User: The target is a DUF7673 domain-containing protein from Pseudomonadota.

Target sequence: MATRAREREQRLQRLPEIRLEGEAALRRLLPIAQRDTGQSGVIARFLLNMYNGDRFPFDLTDLRRLDYDVFDDCMAVLKMDFQPEKEVHRYFQNGGAIWEQLAQDWNFKDFGNQGWR

Starting nanobody, numbered sequentially along the chain: QVQLQESGGGLVQAGGSLRLSCAGSGRTFIVRQNAWFRQAPGKEREFVSSIYVNNGHTVYRDSVKGRFTIARDNAANAVYLQMNSLKPEDTAVYYCAARDQYTRRPYWGQGTQVTVSS

Computed backbone of the complex, before any changes:
Amino acid sequence: MATRAREREQRLQRLPEIRLEGEAALRRLLPIAQRDTGQSGVIARFLLNMYNGDRFPFDLTDLRRLDYDVFDDCMAVLKMDFQPEKEVHRYFQNGGAIWEQLAQDWNFKDFGNQGWR
Amino acid sequence: QVQLQESGGGLVQAGGSLRLSCAGSGRTFIVRQNAWFRQAPGKEREFVSSIYVNNGHTVYRDSVKGRFTIARDNAANAVYLQMNSLKPEDTAVYYCAARDQYTRRPYWGQGTQVTVSS
């Protein structure tokens, strides 16, 4: 249908803006995840899930615990990652090390081997 | 359609080394993760090592850490297991495995025998 083609064109036209907003949101979220606040654990789990969902599963209902602006930032990151240019950790110099340190700091259980069972 | 084939197994004396290879053939899929498992007679299949394609993150069973190295050649769509300082307890059939990026479904090779003599 012509409506589907128009929707795709509109999404493509907005793609640079979506990517700019998503990267900015990602840069706001990471420092919060690296602190020990009431929301930091949810944000850390979210960012680690975006990095590797096998190792770090995420319960979507945990998003209900976020302040509005933090929730909106998570949505902006998801919107960007729907059509990614690169993995979330690659927006940061040494991003792999940063995300692995985040995983160590929070000591979340790593489920990476369970997909083989 | 997807076929994984291990090679490089054999008989080796304790302290020796072997390098296992695994190559895929048939329909191409985007690999999320490769792994090596092993199974000794009468025992359950056990995890040895894995590697994630997107960032090269590796995991090792504690008993092989420092002795075994997993590596992946993305261009060749191949995965390797370098096994050094082999011990009799490493004797097993070694299986290559791959998980599809999107379905996360595992595919398994037929296995290659590794025998480490005292």
């Amino acid at each position: 249908m012509a409506t589907r083609a128009r929707e795709r064109e509109q999404r493509l036209q907005r793609l640079p803006e979506i990517r700019l907003e998503g990267e900015a949101a990602l840069r706001r979220l990471l420092p919060i995840a690296q602190r020990d606040t009431g929301q930091s654990g949810v944000i850390a789990r979210f960012l680690l899930n975006m990095y590797n969902g096998d190792r770090f599963p995420f319960d979507l209902t945990d998003l209900r615990r976020l302040d509005y602006d933090v929730f909106d930032d998570c949505m902006a990151v998801l919107k960007m990652d729907f059509q990614p240019e690169k993995e979330v950790h690659r927006y940061f110099q040494n991003g792999g090390a940063i995300w692995e340190q985040l995983a160590q700091d929070w000591n979340f259980k790593d489920f990476g081997n369970q997909g083989w069972r | 359609q997807v076929q994984l084939q291990e090679s490089g197994g054999g008989l080796v004396q304790a302290g020796g080394s072997l390098r296992l290879s695994c190559a895929g053939s048939g329909r191409t899929f985007i690999v999320r993760q490769n792994a090596w498992f092993r199974q000794a007679p009468g025992k359950e299949r056990e995890f040895v090592s894995s590697i994630y394609v997107n960032n090269g993150h590796t995991v090792y069973r504690d008993s092989v850490k420092g002795r075994f190295t997993i590596a992946r050649d993305n261009a060749a769509n191949a995965v390797y297991l370098q096994m050094n300082s082999l011990k009799p307890e490493d004797t097993a059939v070694y299986y290559c495995a791959a998980r599809d990026q999107y379905t996360r479904r595992p595919y398994w090779g037929q296995g290659t025998q590794v025998t480490v003599s005292s």

Reply: All structures here are modeled, and every effect on binding is a prediction drawn from them, not a measurement.

User: Round 1 makes R99H and P106K in the binder's CDR3. What happens?

Reply: The starting design has no reliable placement on the target, so neither old residue has known contacts. The pair is predicted to be damaging. The variant's placement is also uncertain, leaving no contacts to explain why. The start remains the best design so far.

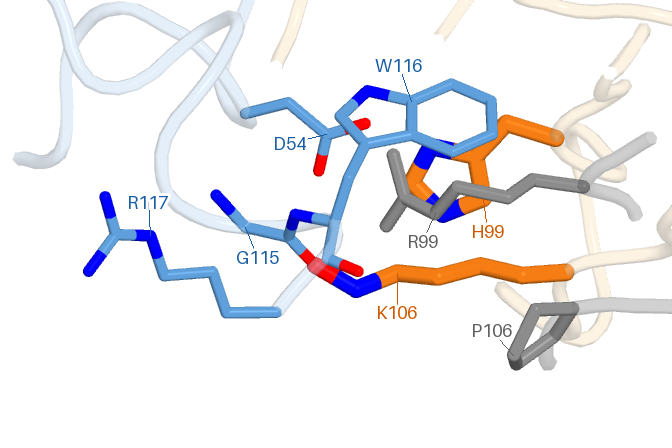
R99H and P106K near target D54, G115, W116 and R117, with old side chains gray, new ones orange and target residues blue. Throughout, dashed lines are the polar contacts of just the one model drawn; the text counts only contacts that most of the models share.

User: What about N54M, in CDR2, for round 2?

Reply: Binder N54 has no dependable partner in the starting model. Replacing its polar amide with a flexible, hydrophobic methionine is predicted to be damaging. No clear binding mode emerges to suggest a cause, and the substitution is dropped.

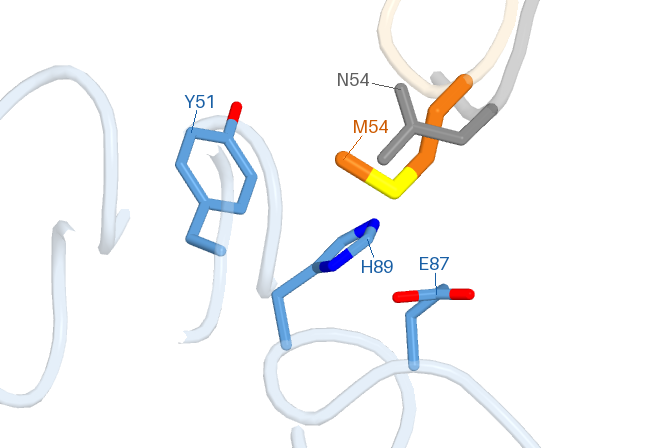
N54M with target Y51, E87 and H89.

User: Round 3 puts A98W into CDR3.

Reply: What binder A98 touches is likewise unknown. The prediction is that tryptophan is damaging here. It adds considerable bulk, but with the complex unresolved I cannot blame a particular clash. Alanine stays.

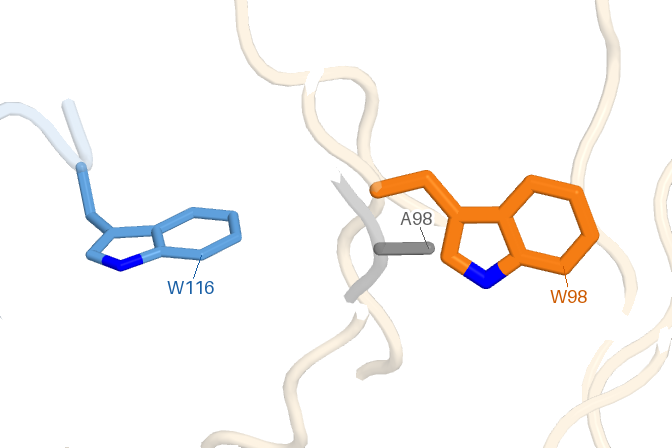
A98W with target W116.

User: How does Q33R, in CDR1, fare in round 4?

Reply: No contacts can be assigned to binder Q33 in the start. This substitution, which adds length and positive charge, is predicted to be damaging. The nanobody still finds no settled position, so the reason is unclear, and glutamine is kept.

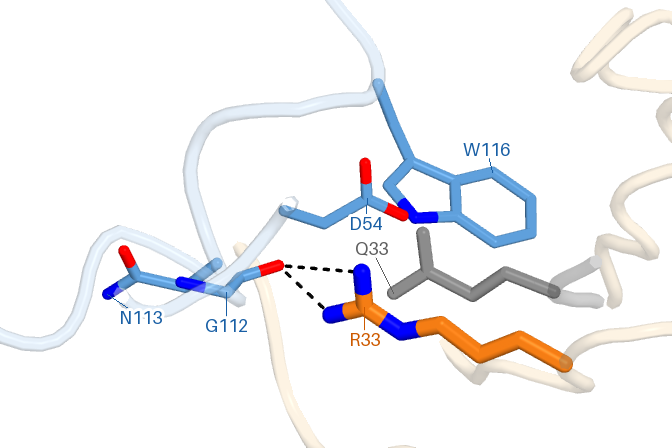
Q33R with target D54, G112, N113 and W116.

User: Round 5 tries R99I.

Reply: Binder R99, still without established partners, gives way to an uncharged, branched side chain. That is predicted to be damaging. Both variants lacking this arginine have fallen behind, which hints that it is useful, though neither gives trustworthy contacts. R99 stays.

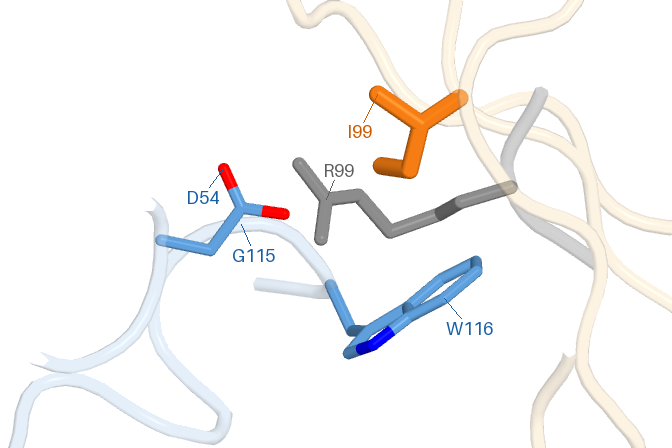
R99I with target D54, G115 and W116.

User: And A97L in round 6?

Reply: Binder A97 sits at the base of CDR3, its contacts undetermined. Enlarging it to leucine is predicted to be damaging. The model remains too uncertain to say why, and the start is still the best design so far.

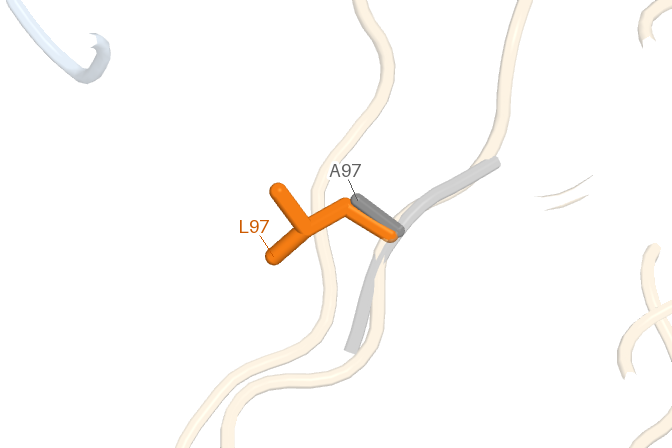
A97L, with the old binder laid onto the new pose and no target residue close enough to draw.

User: Round 7 makes N55D in CDR2.

Reply: Binder N55 has no contacts I can rely on. The substitution is predicted to be strongly advantageous, and the nanobody now takes a defined position. Its D55 rests against target Y51, hydrogen-bonds to target N52 and forms a salt bridge with target R55.

Aspartate is nearly the same size as asparagine, so the new negative charge probably makes the difference, anchoring CDR2 to that arginine despite the like charge of target E100 nearby. This becomes the best design so far.

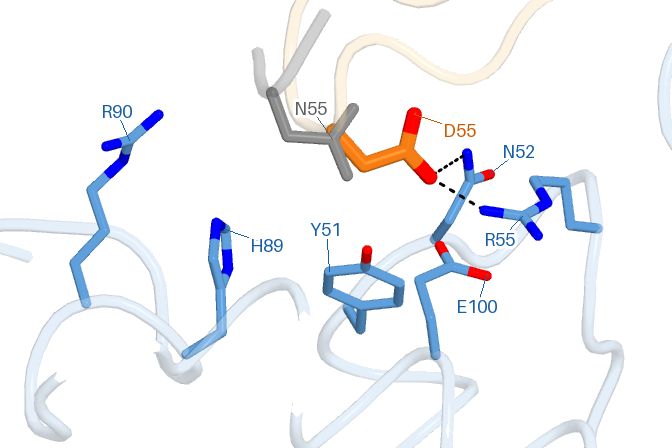
N55D with target Y51, N52, R55, H89, R90 and E100.

User: Round 8 adds H57Q and A97T to that design.

Reply: Binder H57, in CDR2, lies against target R55 and hydrogen-bonds to it and to target D110. Binder A97 touches target W116. Together the substitutions are predicted to be severely damaging, and the defined binding mode disappears. Glutamine may be a poor replacement for the flat histidine ring, or threonine may crowd the tryptophan. Their effects cannot be separated, and neither is kept.

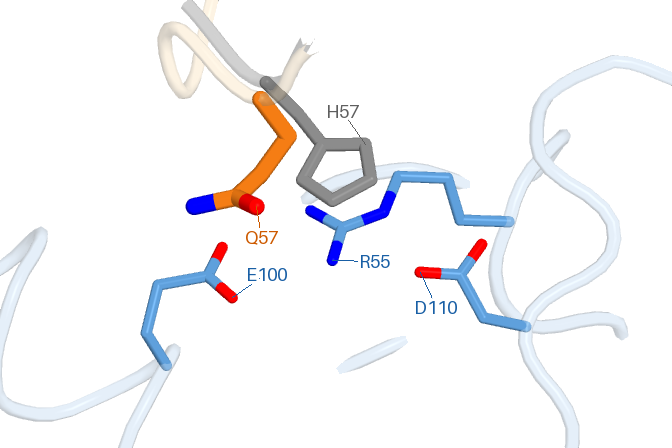
H57Q with target R55, E100 and D110.

User: What do N34M and H57W do in round 9?

Reply: Binder N34, in CDR1, only grazes target W116, while binder H57 engages target R55 and D110. The predicted effect is severely damaging, with no reliable placement left. Tryptophan is much larger than histidine and may not fit beside target R55, though M34 could also contribute. Both are discarded.

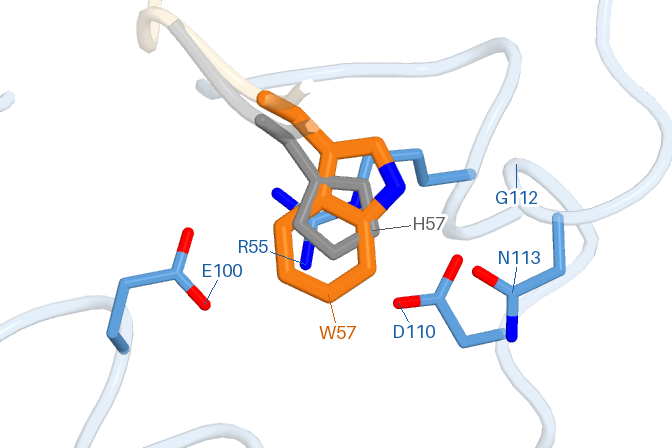
H57W with target R55, E100, D110, G112 and N113.

User: Round 10 combines Y52F with A97S.

Reply: Binder Y52, in CDR2, nestles against target N52, D54 and R55 and hydrogen-bonds to that D54. Binder A97 meets target W116. This pair is predicted to be highly damaging, and the model no longer settles on an interface. Phenylalanine lacks the hydroxyl that can bond to aspartate, while serine puts a polar group beside an aromatic ring. Either could be responsible, and both are dropped.

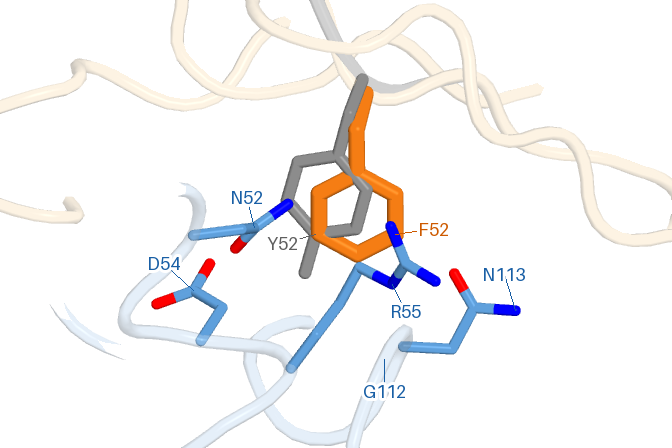
Y52F, with the variant laid onto the earlier design's pose, beside target N52, D54, R55, G112 and N113.

User: Round 11 changes neighbors in CDR2, N54D and D55R.

Reply: Binder N54 hydrogen-bonds to the backbone of target Y51. Binder D55 contacts target Y51 and N52 and pairs with target R55. A severely damaging result is predicted, and the placement becomes uncertain. Repulsion is a plausible cause, since an arginine would now face the target's arginine, although N54D may share the blame. The N55D design remains the best design so far.

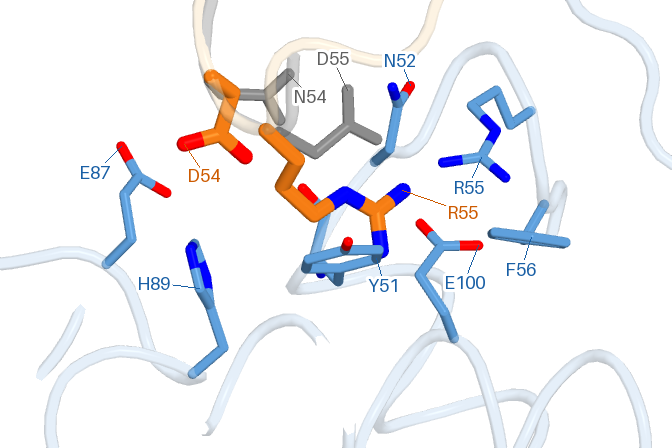
D55R and N54D, with the variant laid onto the earlier design's pose, beside target Y51, N52, R55, E87 and E100.

User: What about R99M in round 12?

Reply: In the current model, binder R99 forms a salt bridge with target D54, hydrogen-bonds to the backbone of target G115 and lies along G115 and W116. Methionine is predicted to be damaging. It keeps only the W116 contact. Elsewhere, binder F47 loses touch with target N113, and binder H57 loses its bond to target D110.

Methionine can mimic arginine's hydrocarbon stem but not its charged tip, so the tip probably matters. That also fits the earlier histidine and isoleucine variants. R99 is retained.

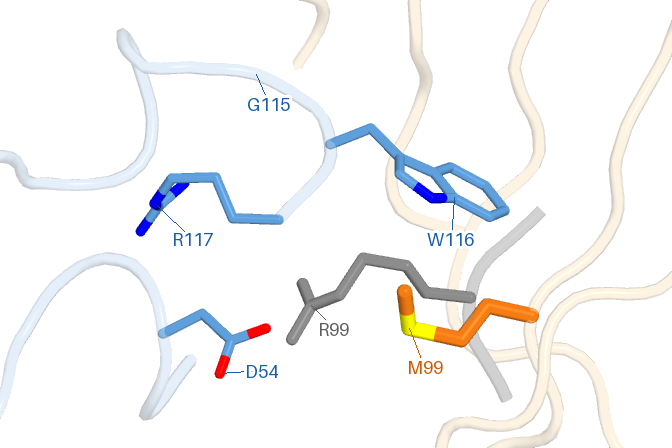
R99M with target D54, G115, W116 and R117.

User: Round 13 pairs S50D with D55L, both in CDR2.

Reply: Binder S50 hydrogen-bonds to target N113, and binder D55 sits against target Y51, bonded to target N52 and R55. The combination is predicted to be severely damaging, leaving no dependable binding mode. Leucine's side chain can form neither a salt bridge nor a hydrogen bond, and an aspartate may be hard to accommodate in serine's place. Neither is tested alone, and neither carries forward.

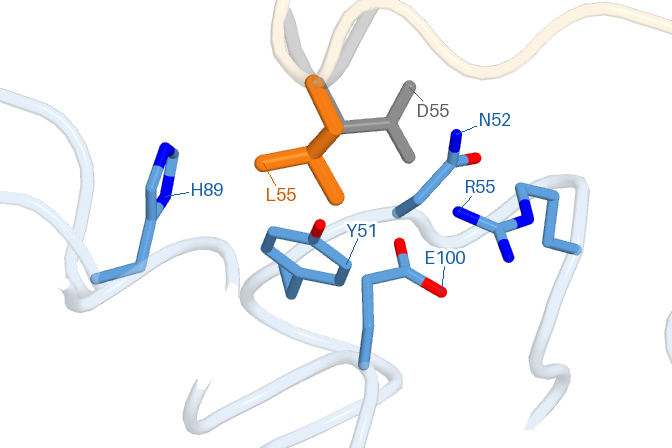
D55L, with the variant laid onto the earlier design's pose, beside target Y51, N52, R55, H89 and E100.

User: Round 14 makes R32F and N34F in CDR1.

Reply: Binder R32 leans on target D54 and forms a salt bridge with it, while binder N34 just brushes target W116. The pair is predicted to be advantageous. F32 still lies against target D54, without the charge pairing, and F34 makes only marginal contact with W116. Binder Y52 gains a hydrogen bond to the backbone of target N113, while binder Q33 loses one to target W116 and binder H57 loses one to target D110.

These contacts do not clearly explain the gain. Perhaps the rings reshape the loop, and binder R99 already supplies the charge that target D54 needs. Both substitutions enter the best design so far.

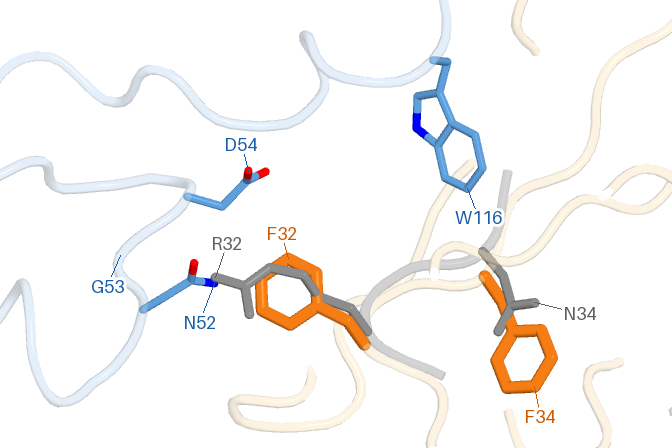
R32F and N34F with target N52, G53, D54 and W116.

User: Round 15 tries N54M together with V59T, in CDR2.

Reply: Binder N54 now touches target E87 as well as bonding to the backbone of target Y51. Binder V59 rests against target N113. These substitutions are predicted to be advantageous. M54 keeps the E87 contact but gives up the backbone bond, and T59 hydrogen-bonds to target N113.

Threonine is shaped like valine but carries a hydroxyl, which plausibly suits the target's amide. N54M alone was predicted to be damaging in the start, so either its effect depends on context or T59 outweighs it. Both are carried forward.

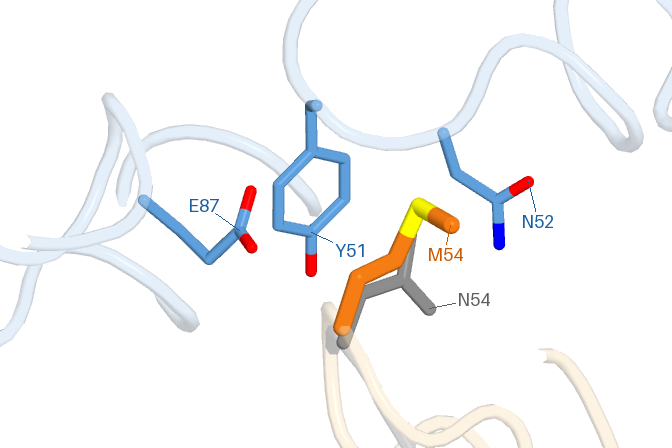
N54M with target Y51, N52 and E87.

User: What does D55T do in round 16?

Reply: Binder D55 lies against target Y51 and N52, hydrogen-bonds to N52 and pairs with target R55, close to target E100. Threonine is predicted to be damaging. Only the Y51 contact survives. Relieving repulsion from E100 apparently does not repay the lost salt bridge and hydrogen bond, consistent with aspartate beating asparagine earlier. D55 stays.

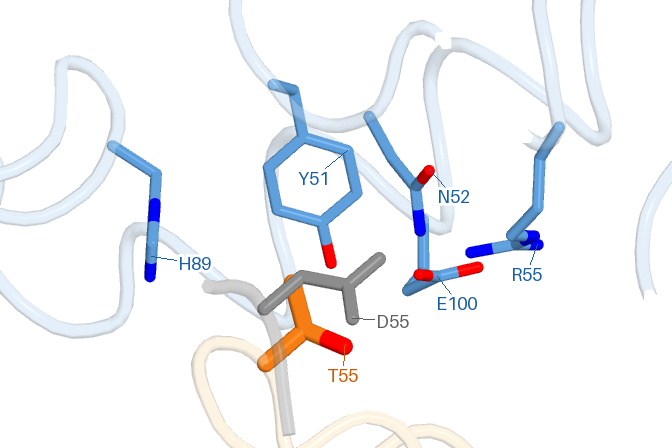
D55T with target Y51, N52, R55, H89 and E100.

User: Which design is best overall?

Reply: The one from round 15, carrying R32F, N34F, N54M, N55D and V59T. It is predicted to be strongly advantageous over the start, with a moderately confident modeled interface.

Its sequence is: QVQLQESGGGLVQAGGSLRLSCAGSGRTFIVFQFAWFRQAPGKEREFVSSIYVMDGHTTYRDSVKGRFTIARDNAANAVYLQMNSLKPEDTAVYYCAARDQYTRRPYWGQGTQVTVSS

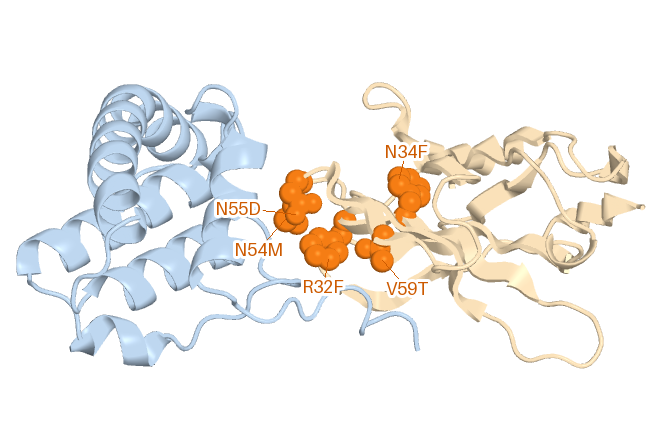
The whole final complex, with the target pale blue, the binder pale orange and side chains that differ from the start as orange spheres.

User: So what does this target want from a binder?

Reply: The predictions most clearly favor complementary charges: aspartate at binder position 55 for target R55, and arginine at binder position 99 for target D54, which binder R104 also pairs with. Binder Y52 adds a ring and hydrogen bonding between target D54 and N113, and binder H57 lies against target R55.

Target N113 takes hydrogen bonds from the polar binder residues Q33, S50 and T59, with binder F47 alongside. Target W116 is cradled by binder Q33, A35, F37, A97, R99 and P106, a largely nonpolar surface in which alanine appears to suit position 97. Binder F32, F34, M54 and T59 are favored only as the pairs in which they arrived.

The predictions argue against removing the charge at binder position 55 or 99. More tentatively, because these results come from paired substitutions or uncertain placements, they discourage replacing binder Q33, S50, Y52 or H57, or enlarging binder A97 or A98.